# Fitting a nanobody to CutA, side chain by side chain

How does a binder grip a surface where acidic and basic side chains sit close together, among hydrophobic groups and exposed backbone? That is the problem at this site on CutA, a divalent-cation tolerance protein from Hyphomicrobiales. Burying a polar group costs it its water, so shape and chemistry have to match together.

The CutA target: MIDTDDPIRLIYSTFATIEDAERCGSALVTQKLAACVNILPRMISIYEWNAALSHEEEVVMIVKTRQAVLERALTALQDLHPYDTPALIVLDTVSVNPAYADWLRAQTRAS

The starting nanobody: ELQLVESGGGLVQAGGSLTVSCAASGDTSGIKIMGWSRQAPGKERELVAEIAHKGGTLYADTVKGRFTISRDNAKNTLYLQMNSLKPEDTAMYYCAARWGVRRGSSKKHWGQGTQVTVSG

Predicted structure:
Amino acid sequence: MIDTDDPIRLIYSTFATIEDAERCGSALVTQKLAACVNILPRMISIYEWNAALSHEEEVVMIVKTRQAVLERALTALQDLHPYDTPALIVLDTVSVNPAYADWLRAQTRAS
Amino acid sequence: ELQLVESGGGLVQAGGSLTVSCAASGDTSGIKIMGWSRQAPGKERELVAEIAHKGGTLYADTVKGRFTISRDNAKNTLYLQMNSLKPEDTAMYYCAARWGVRRGSSKKHWGQGTQVTVSG
């Protein structure tokens, strides 16, 4: 069930290194801007850059947060991210089990 | 071209406070992240705190609540206010800076460090 008053949101972002993903993710969790982050340490990125096709290994970070905190989380992540123009893609959720949603909201209450 | 010069280190009693500073000069435009790392005798250099260009901060768990990183943009100076100092905080403290990049890793640029010694 999605709480339409304060829905759960995910932020998809990518990094060149696990170190940078862990530092950014730790900052978000510590600042209660995310309940947790999931870091996928290897991903193949295929994209065109300077008219050449690139295949590079990167790191994916998925941030679990809520609408009320979302803009602060995005601002913090943009600021702390080592890229000048990072991917910060917000994903909506169709359904989140209530016990998990309750935990997530408790983890993201401002102190 | 970029120069980072730390100062303000010294000897301080346990429980005391100290502020170290880092003056940045030269090509400072484009710096995205500045921070402090420290290296104790016989240990690896460890991150202490970082501040991003819009003011976002990060702290190591061992210093959270005791240390505060800040920046004075008018003076191009980075600060680390260290309170409730412990003997375990004894280390050489290094200033670091990173430019923003489009992709890949960027190298940290380091200062020469300032020694902080906490006795008692």

Numbering is sequential along each chain, with no antibody scheme. Nothing here is measured in a lab: both structures and outcomes are computed. Each round is compared with the parent sequence, the best design up to that point.

## Round 1: p.Ala52Gly

In the prediction, p.Ala52Gly seems to enhance affinity greatly. Ala52, in the binder's CDR2 loop, rests against Asp79 and Leu80 on a target helix. Glycine only grazes them, while binder Lys32 gains contact with target Tyr83. Losing the methyl group may let the loop settle more comfortably. This variant becomes the parent sequence.

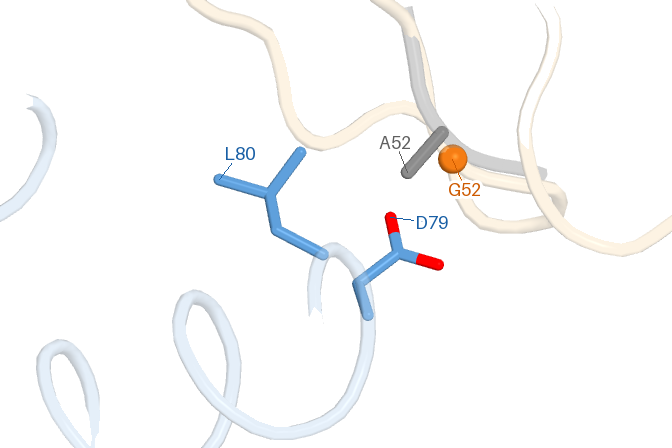
The p.Ala52Gly site beside target Asp79 and Leu80, with the old side chain gray, the new residue orange and target residues blue. The close-ups each come from a single predicted structure, whose polar contacts are dashed; the text goes by what most predictions agree on, which may be fewer bonds.

## Round 2: p.Gly56Ala

For p.Gly56Ala, predicted binding shows a gain over the parent sequence. This CDR2 position keeps its backbone hydrogen bond to target Asp79 and now also nestles against target Ala76, Asp79 and Leu80. The added methyl probably fills a small hollow on the helix. Ala56 is carried forward.

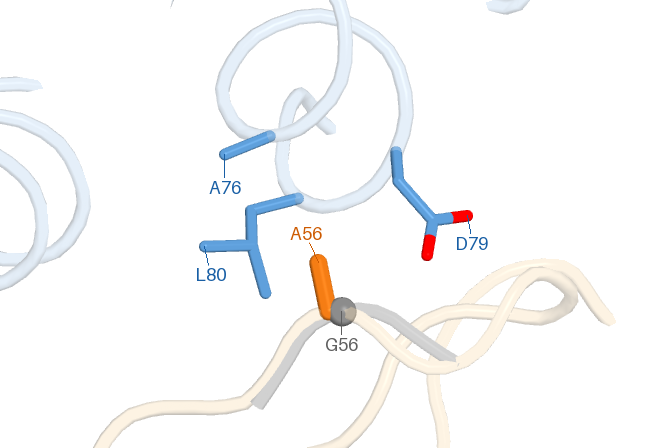
The p.Gly56Ala site with target Ala76, Asp79 and Leu80.

## Round 3: p.Ala56Lys and p.Arg102Asn

Together, p.Ala56Lys and p.Arg102Asn are expected to weaken the complex severely. In the parent sequence, Ala56 meets the target helix and Arg102, in CDR3, lies against target Trp49. The variant cannot be placed reliably. Lysine may be too long for its space, but either replacement could be responsible, and both are dropped.

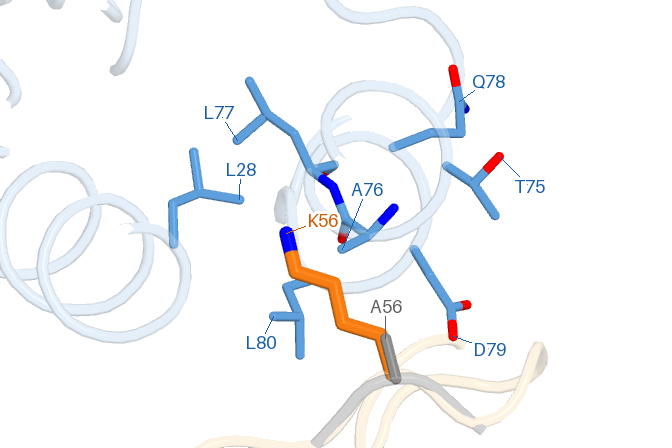
The p.Ala56Lys replacement laid onto the parent pose, near target Leu28 and Thr75 through Leu80.

## Round 4: p.Lys54Arg

With p.Lys54Arg in place, the modelled nanobody engages CutA about as well as the parent sequence does. Both basic residues lean on target Asp79 and hydrogen-bond to it through the CDR2 backbone, so the chemistry hardly changes. Lys54 stays.

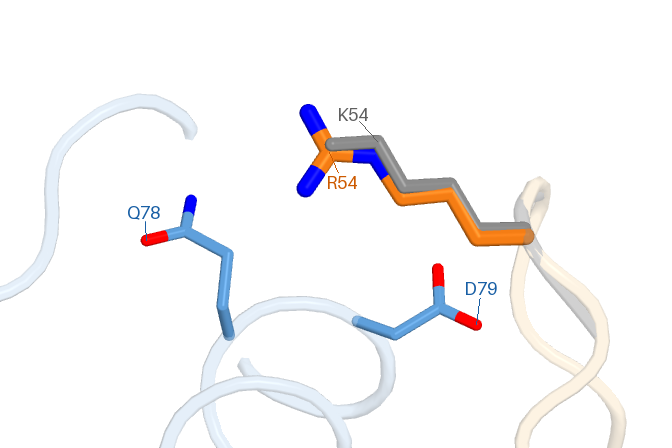
The p.Lys54Arg site with target Gln78 and Asp79.

## Round 5: p.His53Arg and p.Leu58Tyr

If p.His53Arg and p.Leu58Tyr are introduced in CDR2, the computed verdict for binding is improvement. Arg53 keeps histidine's backbone hydrogen bond to target Asp79. Leu58 touches target Arg23, Ala27 and Leu80, whereas Tyr58 lies against target Arg23 and Ser26. Binder Lys32 loses its bond to the backbone of target Tyr83.

Aromatic rings often pair well with arginine, which could explain the gain, although neither replacement is tested alone. Both enter the parent sequence.

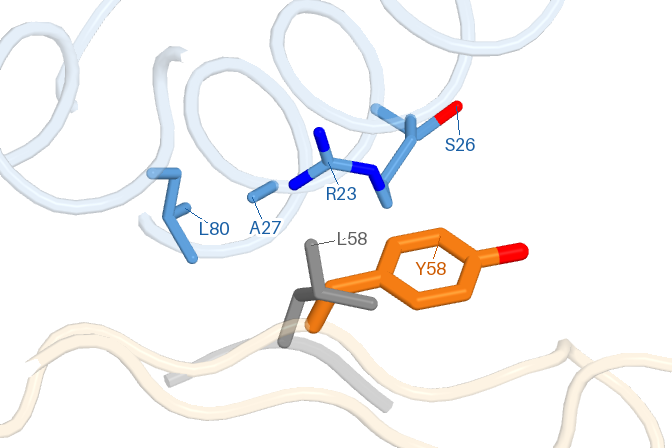
The p.Leu58Tyr site with target Arg23, Ser26, Ala27 and Leu80.

## Round 6: p.Gly100Glu

Predicted binding under p.Gly100Glu is impaired. Gly100, in CDR3, just brushes Pro82 and Asp84 in a target loop. Glutamate contacts target Tyr83 and bonds to the Asp84 backbone, but brings two negative charges together.

Binder Val101 also loses its backbone bond to target Pro82 and its contact with Tyr83, and binder Tyr58 leaves target Ser26. Repulsion and crowding probably outweigh the new contacts, and Gly100 stays.

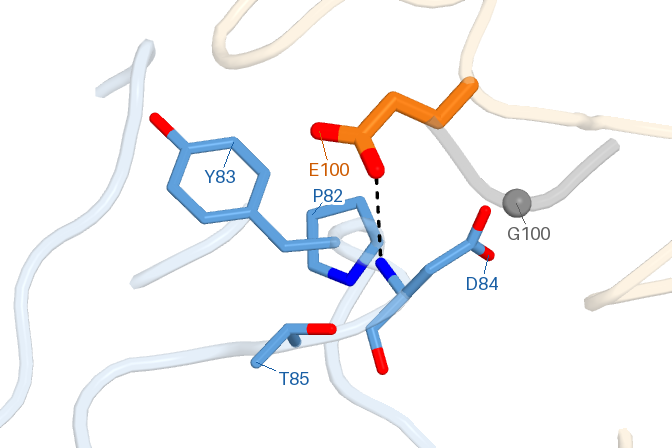
The p.Gly100Glu site with target Pro82 through Thr85.

## Round 7: p.Gly104Glu

The p.Gly104Glu replacement seems to leave predicted affinity intact. Gly104, in CDR3, makes a backbone hydrogen bond to target Tyr83, while glutamate only skims target Ala16 and Tyr83. Binder Arg103 picks up a backbone bond to that tyrosine, perhaps compensating. The parent sequence is retained.

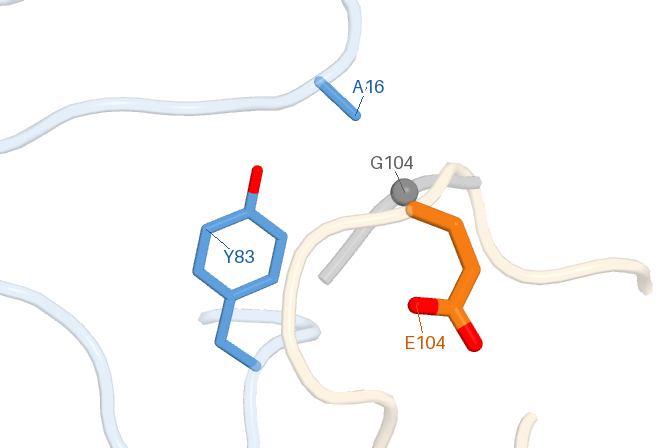
The p.Gly104Glu site with target Ala16 and Tyr83.

## Round 8: p.Gly52Asn and p.Gly55Tyr

For p.Gly52Asn with p.Gly55Tyr, computed binding shows a large loss. Both CDR2 glycines sit by target Asp79, with Gly55 bonding to it through its backbone. No dependable binding arrangement emerges for the variant. Crowding against the helix is plausible, but the two effects cannot be separated. Neither is kept.

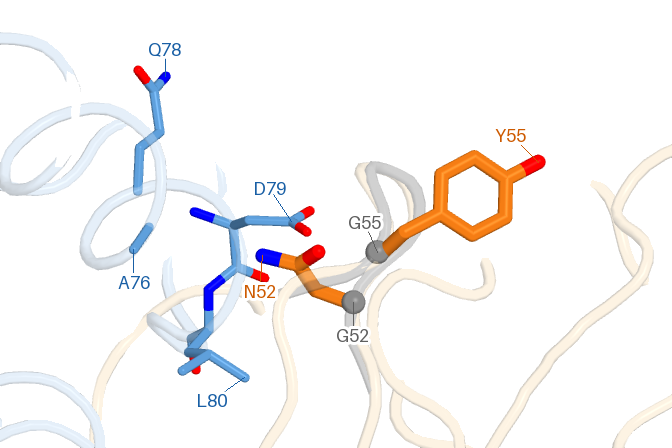
The p.Gly52Asn and p.Gly55Tyr replacements laid onto the parent pose, near target Ala76, Gln78, Asp79 and Leu80.

## Round 9: p.Gly55Ala

Note that p.Gly55Ala is expected to leave the complex about as strong as before. The backbone hydrogen bond to target Asp79 survives, so this position appears to accept a methyl without profiting from it. Gly55 stays.

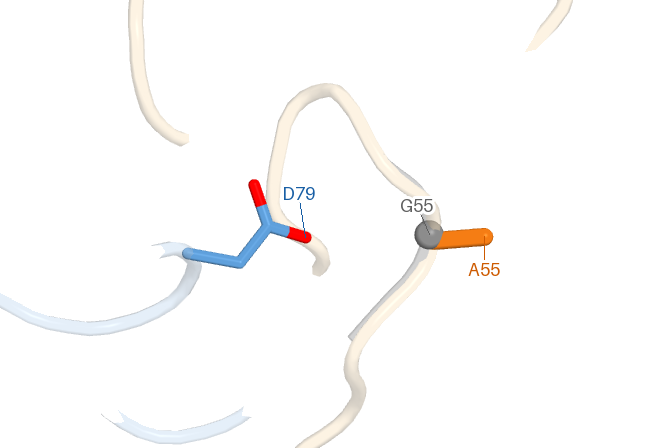
The p.Gly55Ala site with target Asp79.

## Round 10: p.Arg102Lys

With p.Arg102Lys in place, predicted engagement roughly matches the parent sequence. Arginine rests on target Trp49, whereas lysine makes only glancing contact with target Trp49 and Tyr83. Close contact with the tryptophan seems dispensable, at least when the positive charge remains. Arg102 is retained.

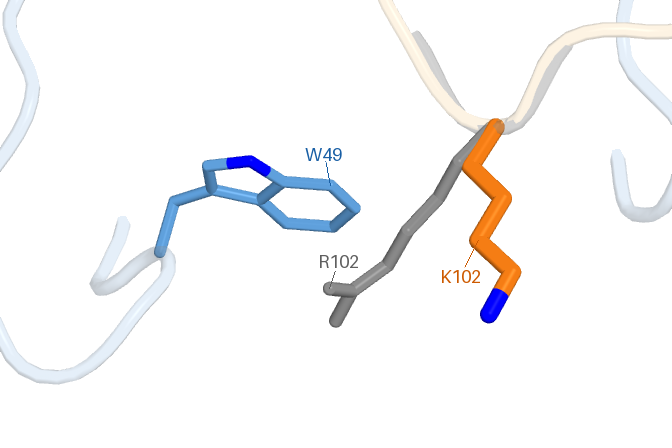
The p.Arg102Lys site with target Trp49.

## Round 11: p.Arg98Trp

If p.Arg98Trp is introduced, the predicted verdict is impairment. Arg98, in CDR3, forms a salt bridge with target Asp20 despite the nearby positive charge of target Arg23. Tryptophan finds no lasting contact, suggesting that the bridge is worth more than relief from that repulsion. Arg98 stays.

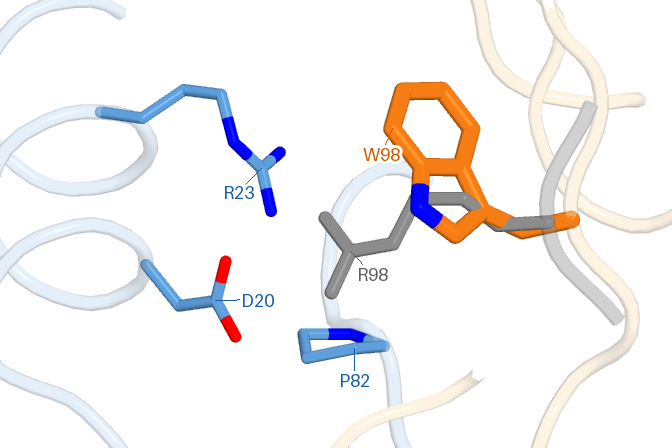
The p.Arg98Trp site with target Asp20, Arg23 and Pro82.

## Round 12: p.Glu50Gln and p.Gly100Phe

Modelled binding under p.Glu50Gln and p.Gly100Phe is badly impaired. In CDR2, Gln50 still touches target Arg23, but a hydrogen bond replaces the salt bridge. Phe100 covers target Pro82 through Asp84, while binder Val101 loses the same contacts as in round 6. Binder Lys32 shifts a hydrogen bond from the backbone of target Asp79 to that of Tyr83.

Lost charge pairing and a displaced CDR3 could both contribute. The pair is dropped.

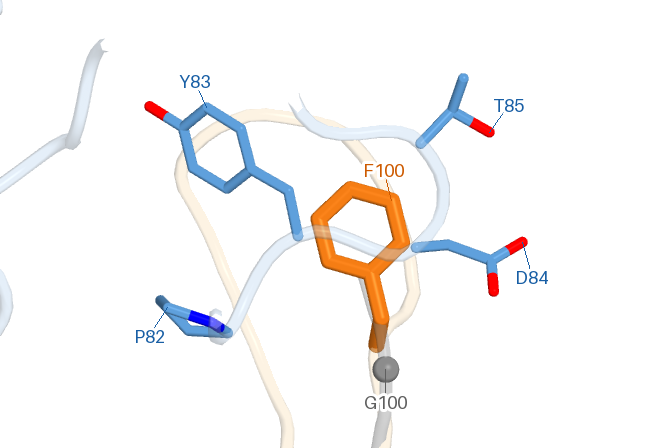
The p.Gly100Phe site with target Pro82 through Thr85.

## Round 13: p.Tyr58Arg

The p.Tyr58Arg replacement seems to diminish computed affinity sharply. Arginine trades tyrosine's contact with target Ser26 for Ala27, still touches target Arg23, and bonds to its backbone. However, binder Glu50 no longer lies snugly against Arg23, and binder Lys108 comes near it. Positive charge gathering around the target arginine is a likely cause. Tyr58 stays.

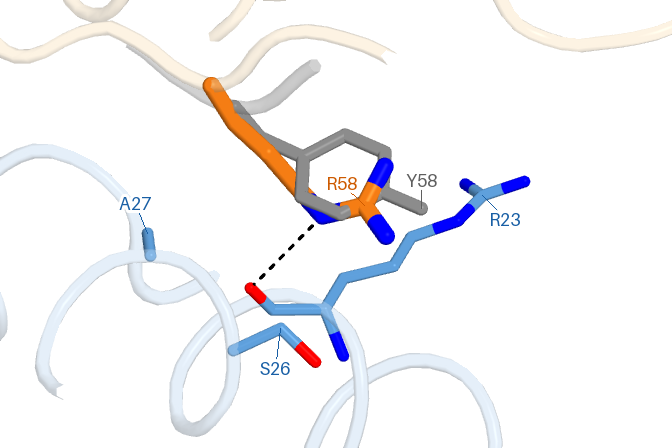
The p.Tyr58Arg site with target Arg23, Ser26 and Ala27.

## Round 14: p.Tyr58Asp

For p.Tyr58Asp, the result is a large loss in predicted binding. Aspartate touches target Ala27 but gives up Arg23 and Ser26, while binder Leu47 comes against target Arg23. The short acid forms no salt bridge, suggesting that a sizeable neutral surface serves better here than either charge. The parent sequence stands.

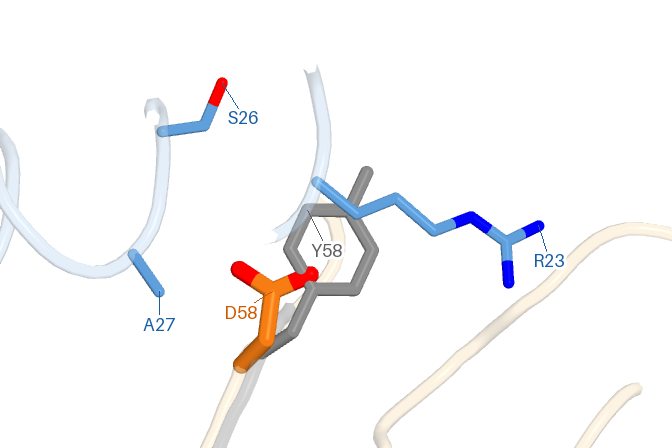
The p.Tyr58Asp site with target Arg23, Ser26 and Ala27.

## Round 15: p.Val101Tyr

The p.Val101Tyr replacement is expected to weaken the complex. Val101, in CDR3, pairs backbone to backbone with target Pro82 and Asp84 and rests on Tyr83. Tyrosine keeps only the Pro82 bond, and binder Gly104 loses its bond to target Tyr83. The larger ring probably disturbs the fit between the loops, and Val101 stays.

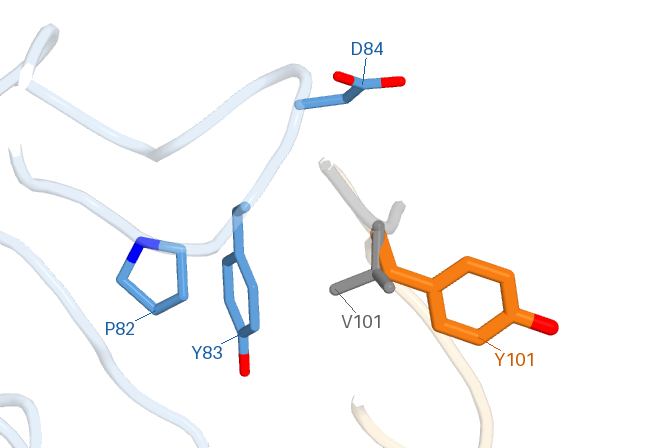
The p.Val101Tyr site with target Pro82, Tyr83 and Asp84.

## Round 16: p.Lys54Leu and p.Thr57Ala

With p.Lys54Leu and p.Thr57Ala in CDR2, CutA is predicted to be engaged about as well as before. Leu54 preserves lysine's contacts with target Asp79, and Ala57 keeps the backbone bond to target Gln31. Elsewhere, binder Leu47 meets target Arg23, and binder Gly104 loses its bond to target Tyr83. Reliance on backbone bonds may explain the tolerance. Neither replacement is adopted.

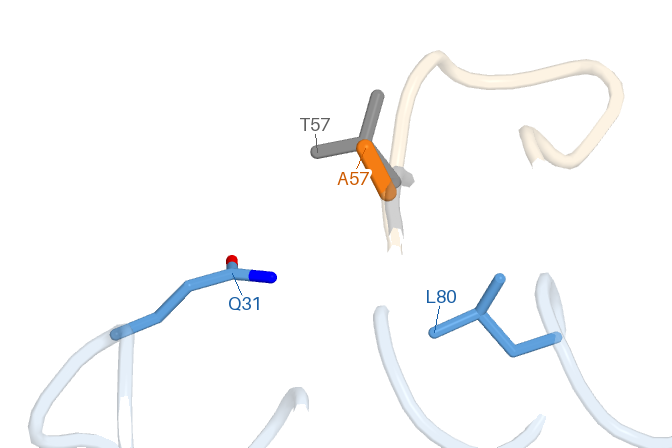
The p.Thr57Ala site with target Gln31 and Leu80.

## Round 17: p.Gly52Tyr and p.Arg103Leu

If p.Gly52Tyr and p.Arg103Leu are introduced, the computed verdict is severe impairment. Gly52 sits beside the target helix, while Arg103, in CDR3, lies on target Tyr47 and forms a salt bridge with target Glu58. The variant has no trustworthy placement. Added bulk, lost charge or both might be responsible, and the pair is discarded.

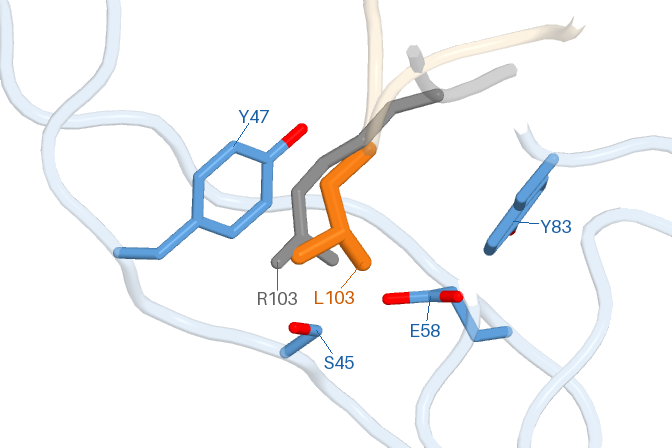
The p.Arg103Leu replacement laid onto the parent pose, near target Ser45, Tyr47, Glu58 and Tyr83.

## What CutA asks of a binder

The best design comes from round 5 and combines p.Ala52Gly, p.His53Arg, p.Gly56Ala and p.Leu58Tyr. It is predicted to bind far better than the start, with a confidently modelled interface.

Its sequence: ELQLVESGGGLVQAGGSLTVSCAASGDTSGIKIMGWSRQAPGKERELVAEIGRKGATYYADTVKGRFTISRDNAKNTLYLQMNSLKPEDTAMYYCAARWGVRRGSSKKHWGQGTQVTVSG

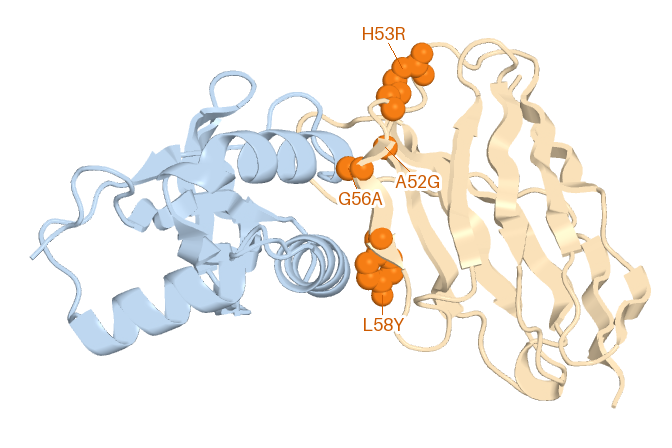
The whole final complex, with CutA pale blue, the nanobody pale orange and side chains that differ from the start as orange spheres.

Against the target helix bearing Asp79 and Leu80, the predictions favor a compact CDR2, with glycine at binder position 52 and alanine at 56. Binder positions 53 through 57 hydrogen-bond through their backbone, and 54, 55 and 57 tolerate some variation.

Around target Asp20 and Arg23, they favor the complementary charges of binder Arg98 and probably Glu50, with a large neutral residue such as tyrosine at 58. Along target Pro82 through Asp84, they favor binder Gly100 and Val101. Binder Lys32 and Arg103 add polar contacts, though neither is varied alone.

The predictions argue against either charge at binder position 58, losing the salt bridge at 98, and extra bulk at 100, 101 and probably 52. On this surface, a larger side chain can add contacts and still lower predicted affinity, apparently by disturbing the backbone bonds next to it.